The target was an ArnR1-like winged helix-turn-helix domain-containing protein from Acidianus, possibly a single domain of it. Its site was a mostly helical surface, with nonpolar side chains among charged ones and strands along one edge.

Target sequence: MLSELYALEEIESAPRRRDELRMREINIEELISKGLIRDENGFLYLTENGIRRLSQLYGILDTLQEIYMNMSYNKNTEVKEVKDLEDLLKSGLVEIKDNYVYLTFEGIKIVAQRIADRMARAH

Starting design, an 88-residue minibinder: MSPRERFKLGLLLALGIFVEFALFAATVLRNKGGELSPETIAELKRIIDEAVEELKKAFEAGDLEKQLEVYEKYKAKLEKFYEEHVAN

The two are predicted to dock like this:
């Protein structure tokens, strides 16, 4: 999830050749085969699907962050408050108990890694 | 403490430990990653992966004391890693 996000962000920010990407763990051929990016004359660009996927990824991460924040303040998150809940459940990032939504251990790993990555960038 | 309160505390503790270790790794790689050998970088990732697996097991067991023991054990390992590979 995060490696895909960072790759799409980098390609969105400016035209890039394959060897100009900072993320070494990026599988460019996979992103092309999924129709998220295209190679045009040696430069990589987001497709319309790539732009939508990037927006979807931001939405997912914002939702996970909000659930984390509610938990840290001892507040519950109701099922009706969670956008794209079915996708989060299928991904194993959240679980439901008594009409409330909680992060799973895997959801916590994603949130914690994003927090750490952003803090390291800011110094 | 109720079983529900203990579960929530275990989850928040796991997140706090995770953020600290992930922040350590991300900071080292951003600041010194170009100076470290691929083998040294792999060792850092291995230490973190091991910490994650032990933390998960302690959390699943509902054992808060074990989570704190995992934290101290791997904090010490990361400090040694830093002294051996990053500080010198």

All structures and binding effects described here were computed, and none was measured.

## Lys56Ile

Lys56Ile, in binder helix 2, reduced predicted binding relative to the start, which remained the working design. The lysine had rested against target Phe105, and the mutant could not be placed reliably. A β-branched side chain may have suited this helical position poorly.

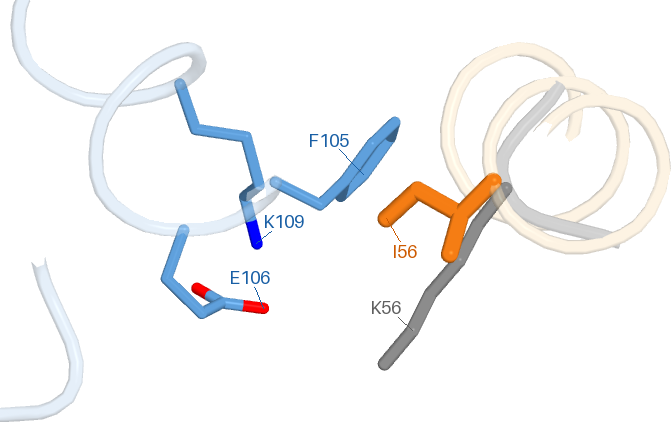
Lys56Ile laid onto the earlier pose near target Phe105, Glu106 and Lys109, with the old side chain gray, the new one orange and target residues blue. Each close-up shows one of several predicted models, with close polar atoms joined by dashes; the text goes by what most predictions agree on, which may be fewer bonds.

## Leu15Phe

With Leu15Phe in helix 1, the modelled interaction got much stronger, and the substitution was kept. Leucine had touched target Tyr68 and Ile108; the ring retained both and also reached Val111, Ala112 and Ile115, probably filling this hydrophobic patch more completely. Binder Val19 lost contact with target Ile115, while binder Arg30 gained a hydrogen bond to the backbone of target His123.

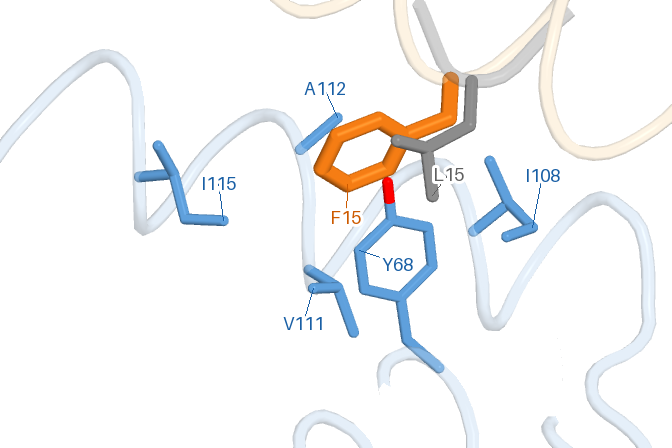
Leu15Phe among target Tyr68, Ile108, Val111, Ala112 and Ile115.

## Leu55Ala

Leu55Ala, in helix 2, greatly underperformed the working design in silico. The leucine had only grazed target Phe105, yet the mutant had no dependable binding pose. So light a contact hardly explained the loss; the leucine may have supported the binder's own fold.

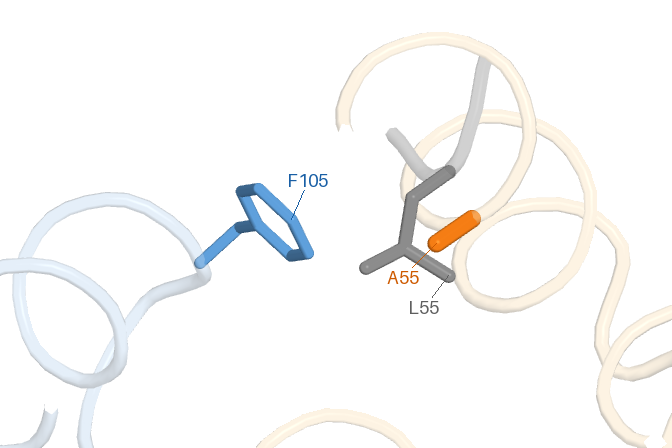
Leu55Ala beside target Phe105.

## Ala22Ser

The helix 1 mutant Ala22Ser was expected to be a weaker binder and was dropped. Serine met target Gln113 as alanine had, but binder Arg30 lost its packing and backbone hydrogen bond with target Arg121, and binder Val52 left target Lys109. A small polar group plausibly fitted this surface less well.

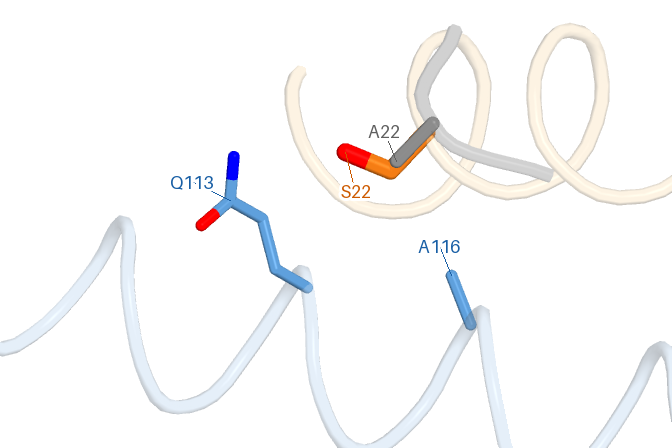
Ala22Ser with target Gln113 and Ala116.

## Ala22Phe

At the same position, Ala22Phe improved predicted binding and joined the working design. The ring kept target Gln113 and added Lys109 and Ala112, presumably covering their aliphatic carbons. That apparently outweighed losing binder Arg30's hydrogen bond to target Arg121, binder Val52's contact with target Lys109, and binder Lys56's salt bridge to target Glu106.

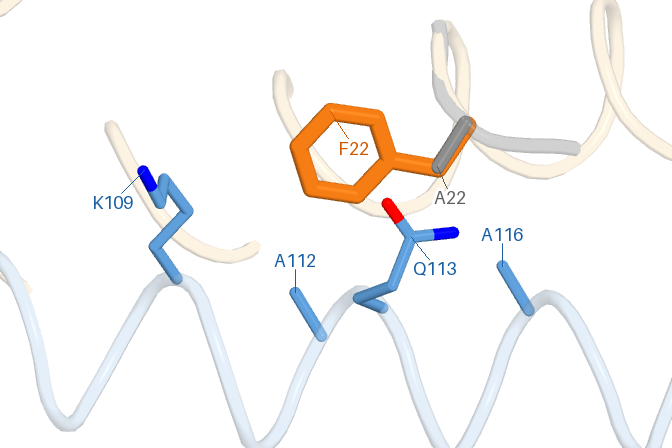
Ala22Phe with target Lys109, Ala112, Gln113 and Ala116.

## Phe22Leu

Phe22Leu made the modelled interaction much weaker, so phenylalanine stayed. Leucine still touched target Ala112 and Gln113 but missed Lys109, which binder Val52 picked up again. Hydrophobicity alone seemed insufficient here without the ring's reach and flat face.

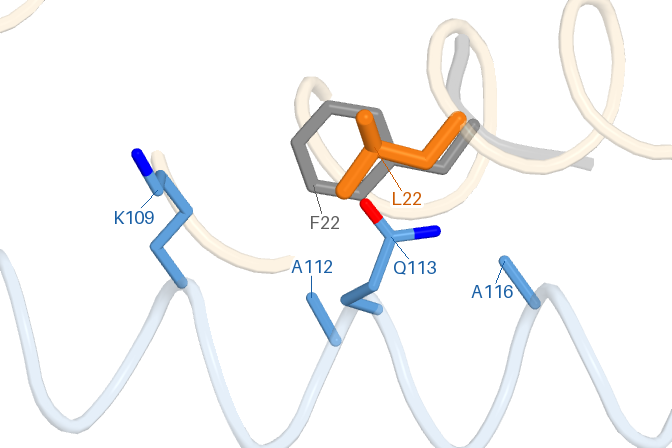
Phe22Leu facing target Lys109, Ala112, Gln113 and Ala116.

## Phe59Arg

Predicted binding was sharply reduced by Phe59Arg in helix 2. Both side chains lay against target Phe105, so the likely cost was trading an aromatic partner for a charged one. A hydrogen bond gained between binder Arg4 and target Tyr102, and contact between binder Val52 and target Phe105, did not compensate.

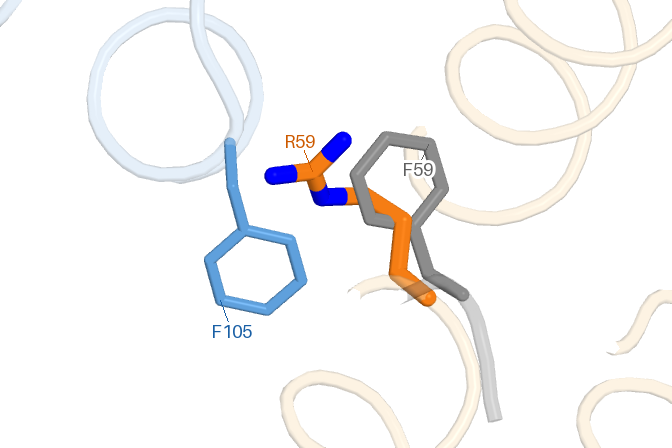
Phe59Arg next to target Phe105.

## Leu11His

Leu11His, in helix 1, outperformed the working design in silico and was carried forward. Histidine kept leucine's contacts with target Met71 and Ile108, gave up Phe105, and hydrogen-bonded to the backbone of Leu103. Satisfying a polar backbone group on that strand may have provided the gain. Binder Phe7, Lys8 and Val52 also settled against target Tyr102, Met71 and Phe105, respectively.

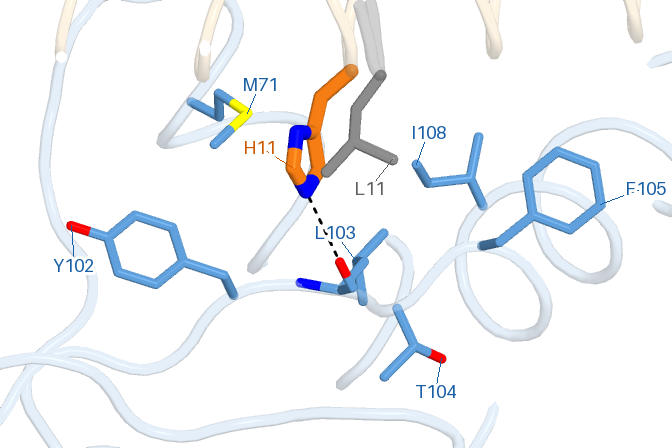
Leu11His with target Met71, Tyr102, Leu103, Thr104, Phe105 and Ile108.

## Ala14Gln

Ala14Gln, in helix 1, left predicted binding essentially unchanged and was not adopted. Alanine had just brushed target Ile108, whereas glutamine leaned on both Phe105 and Ile108. There was evidently room for a longer side chain, but the added contact brought no clear benefit.

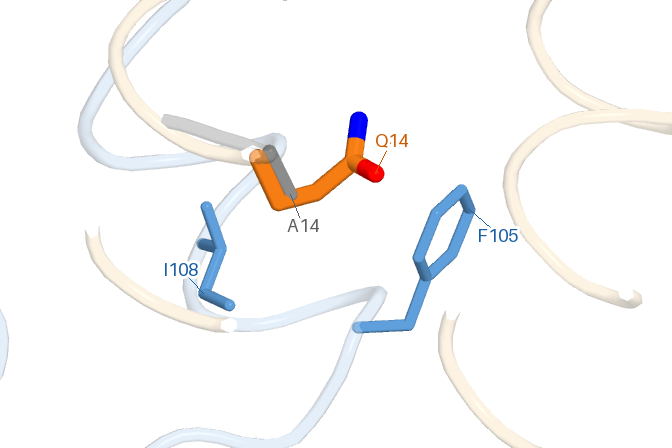
Ala14Gln near target Phe105 and Ile108.

## Ala26Phe

Farther along helix 1, Ala26Phe was expected to give a much weaker binder. Alanine had sat lightly against target Asp117 and Ala120. The ring found no consistent partner, and binder Leu12 lost target Met71, suggesting that the bulk disturbed how the helix was seated.

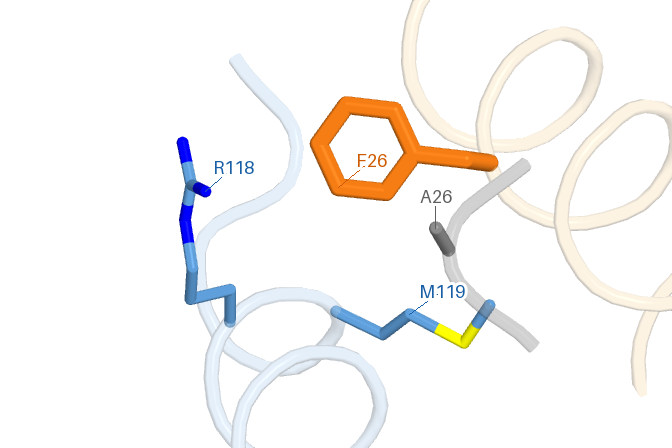
Ala26Phe with target Arg118 and Met119, the old binder laid onto the new pose.

## Arg30Asp

Arg30Asp, also in helix 1, underperformed by a wide margin in silico. Arginine had hydrogen-bonded to the backbone of target Ala120 and lain along Arg121; the mutant's placement was uncertain. A short carboxylate cannot donate that bond and may have been repelled by nearby backbone carbonyls.

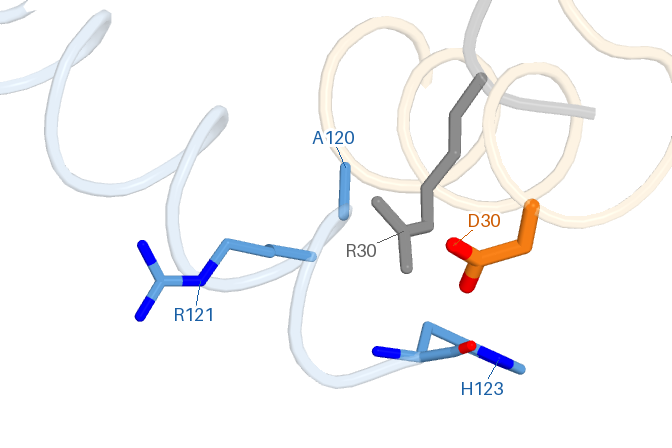
Arg30Asp laid onto the earlier pose near target Ala120, Arg121 and His123.

## Phe18Leu

The modelled interaction stayed about as strong with Phe18Leu, midway along helix 1, and the working design stood. Leucine retained the ring's contacts with target Phe105, Ile108 and Lys109 but not Ala112. Possibly in compensation, binder Ala14 met target Ile108 and binder Lys56 formed a salt bridge with target Glu106.

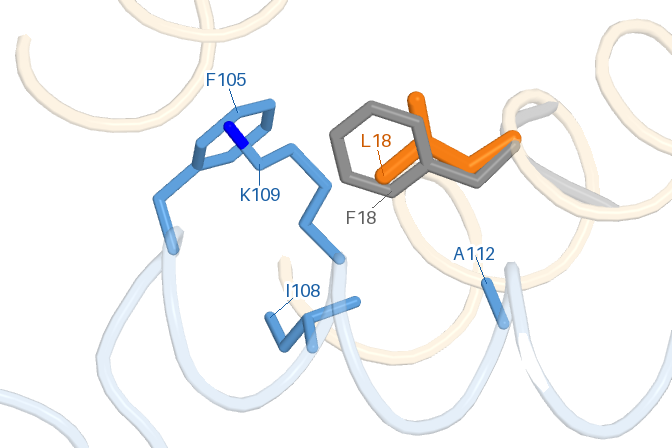
Phe18Leu among target Phe105, Ile108, Lys109 and Ala112.

## Phe18Asp

Phe18Asp performed about level with the working design in silico and was not kept. Aspartate only skimmed the target residues the ring had covered, while binder Ala14 engaged target Phe105 and Ile108, and binder Lys45 paired with target Glu25. Either these offset the loss, or the ring contributed less than its contacts suggested.

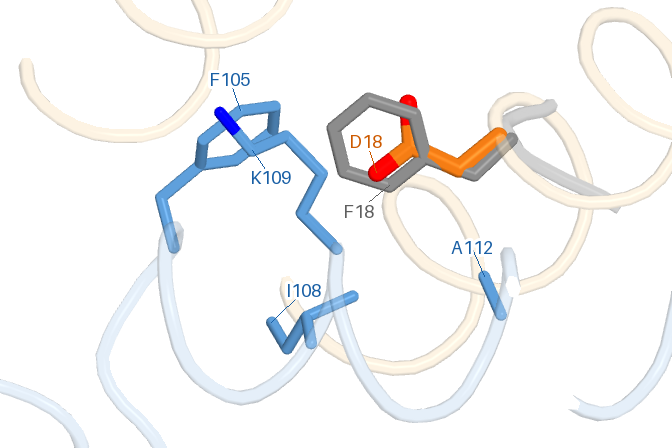
Phe18Asp with target Phe105, Ile108, Lys109 and Ala112.

## Arg30Tyr

With Arg30Tyr, predicted binding was about unchanged, and arginine remained. Tyrosine made only glancing contact with target Ala120, giving up the backbone hydrogen bond and the packing against Arg121. Those interactions therefore looked dispensable, pointing to aspartate's charge as the earlier problem.

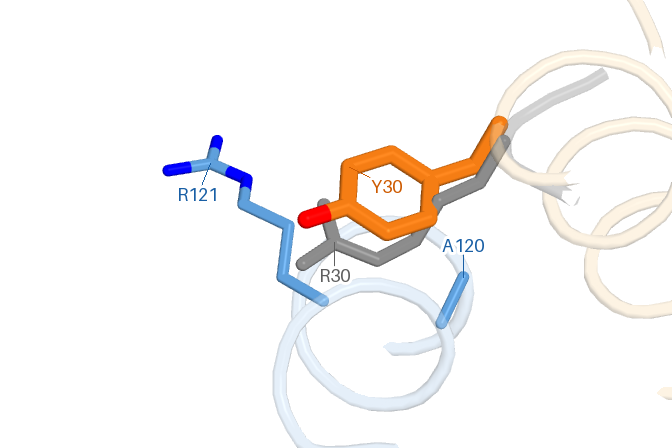
Arg30Tyr beside target Ala120 and Arg121.

## Lys56Glu

Lys56Glu made no appreciable difference to the modelled interaction and was set aside. Glutamate rested on target Phe105 as lysine had. Given the isoleucine result, albeit in an earlier background, an unbranched stem seemed to matter more than the sign of the charge.

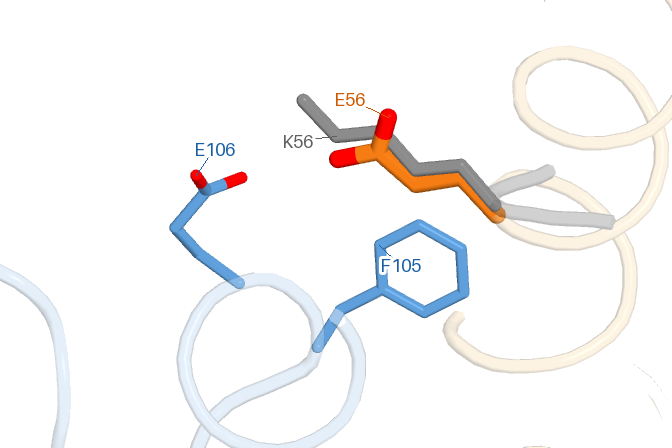
Lys56Glu near target Phe105 and Glu106.

## Phe15Tyr

The Phe15Tyr mutant was expected to bind about as well as the working design, which it did not replace. Its ring held target Tyr68, Ile108, Val111 and Ala112 but lost Ile115, while binder Phe7 and Ala14 gained target Met71 and Ile108, respectively. The aromatic ring appeared to be the useful feature, with the hydroxyl tolerated.

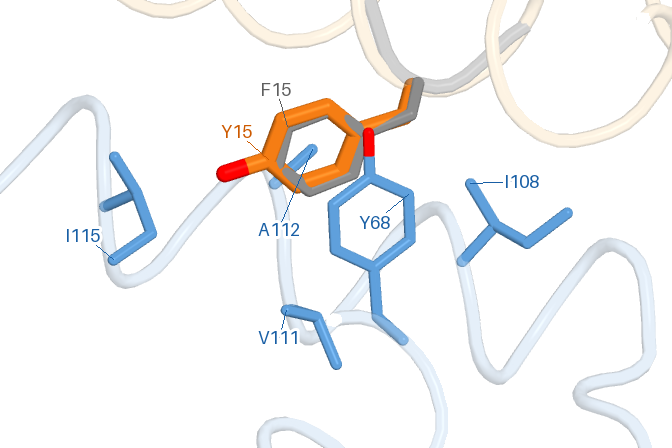
Phe15Tyr among target Tyr68, Ile108, Val111, Ala112 and Ile115.

## Arg30Met

Arg30Met roughly matched the working design in silico and was not taken up. Methionine lay against target Ala120 and Arg121 without arginine's hydrogen bond, again suggesting that a large neutral side chain sufficed here.

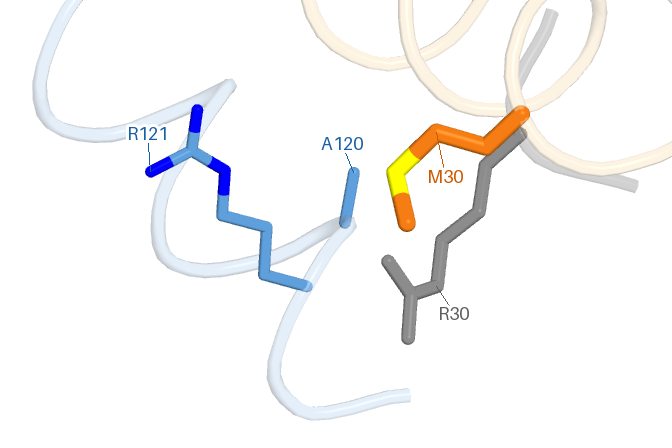
Arg30Met with target Ala120 and Arg121.

## Val52Asp

Predicted binding held about steady with Val52Asp in helix 2, and valine was retained. Aspartate exchanged contact with target Phe105 for packing and a salt bridge with Lys109. Binder Ala14 gained target Ile108, while binder Phe18 lost target Ile108 and Ala112, so gains and losses may have cancelled.

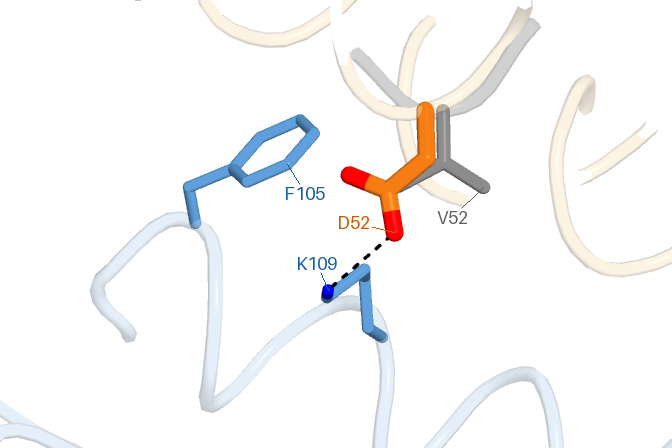
Val52Asp with target Phe105 and Lys109.

## The resulting design

The best design carried Leu11His + Leu15Phe + Ala22Phe. It far outperformed the start in silico, and its interface was confidently predicted.

Final sequence: MSPRERFKLGHLLAFGIFVEFFLFAATVLRNKGGELSPETIAELKRIIDEAVEELKKAFEAGDLEKQLEVYEKYKAKLEKFYEEHVAN

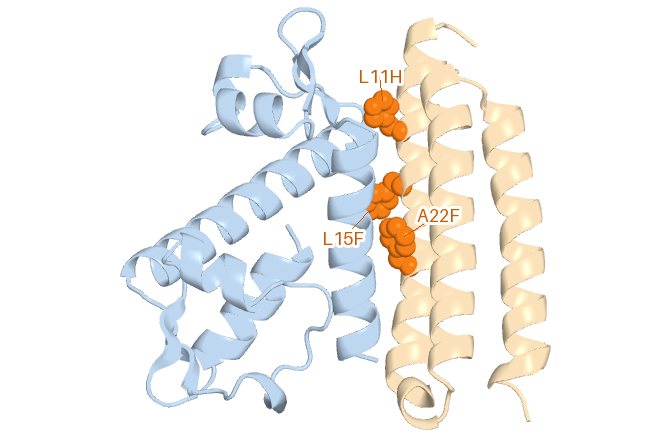
The final complex, with the target pale blue, the binder pale orange and the Leu11His + Leu15Phe + Ala22Phe side chains as orange spheres.

## What the target wanted

The predictions favored an interface carried mainly by binder helix 1. Position 15 suited phenylalanine or tyrosine over target Tyr68, Ile108, Val111 and Ala112, and position 22 suited phenylalanine across target Lys109, Ala112 and Gln113. At position 11, histidine combined packing with a hydrogen bond to the backbone of target Leu103. On helix 2, the models favored keeping the hydrophobic Leu55 and Phe59 against target Phe105.

Binder positions 14, 18 and 52 tolerated the substitutions tried, and positions 30 and 56 did not need a positive charge. The predictions argued against serine or leucine at 22, a bulky ring at 26, aspartate at 30, alanine at 55, isoleucine at 56 and arginine at 59.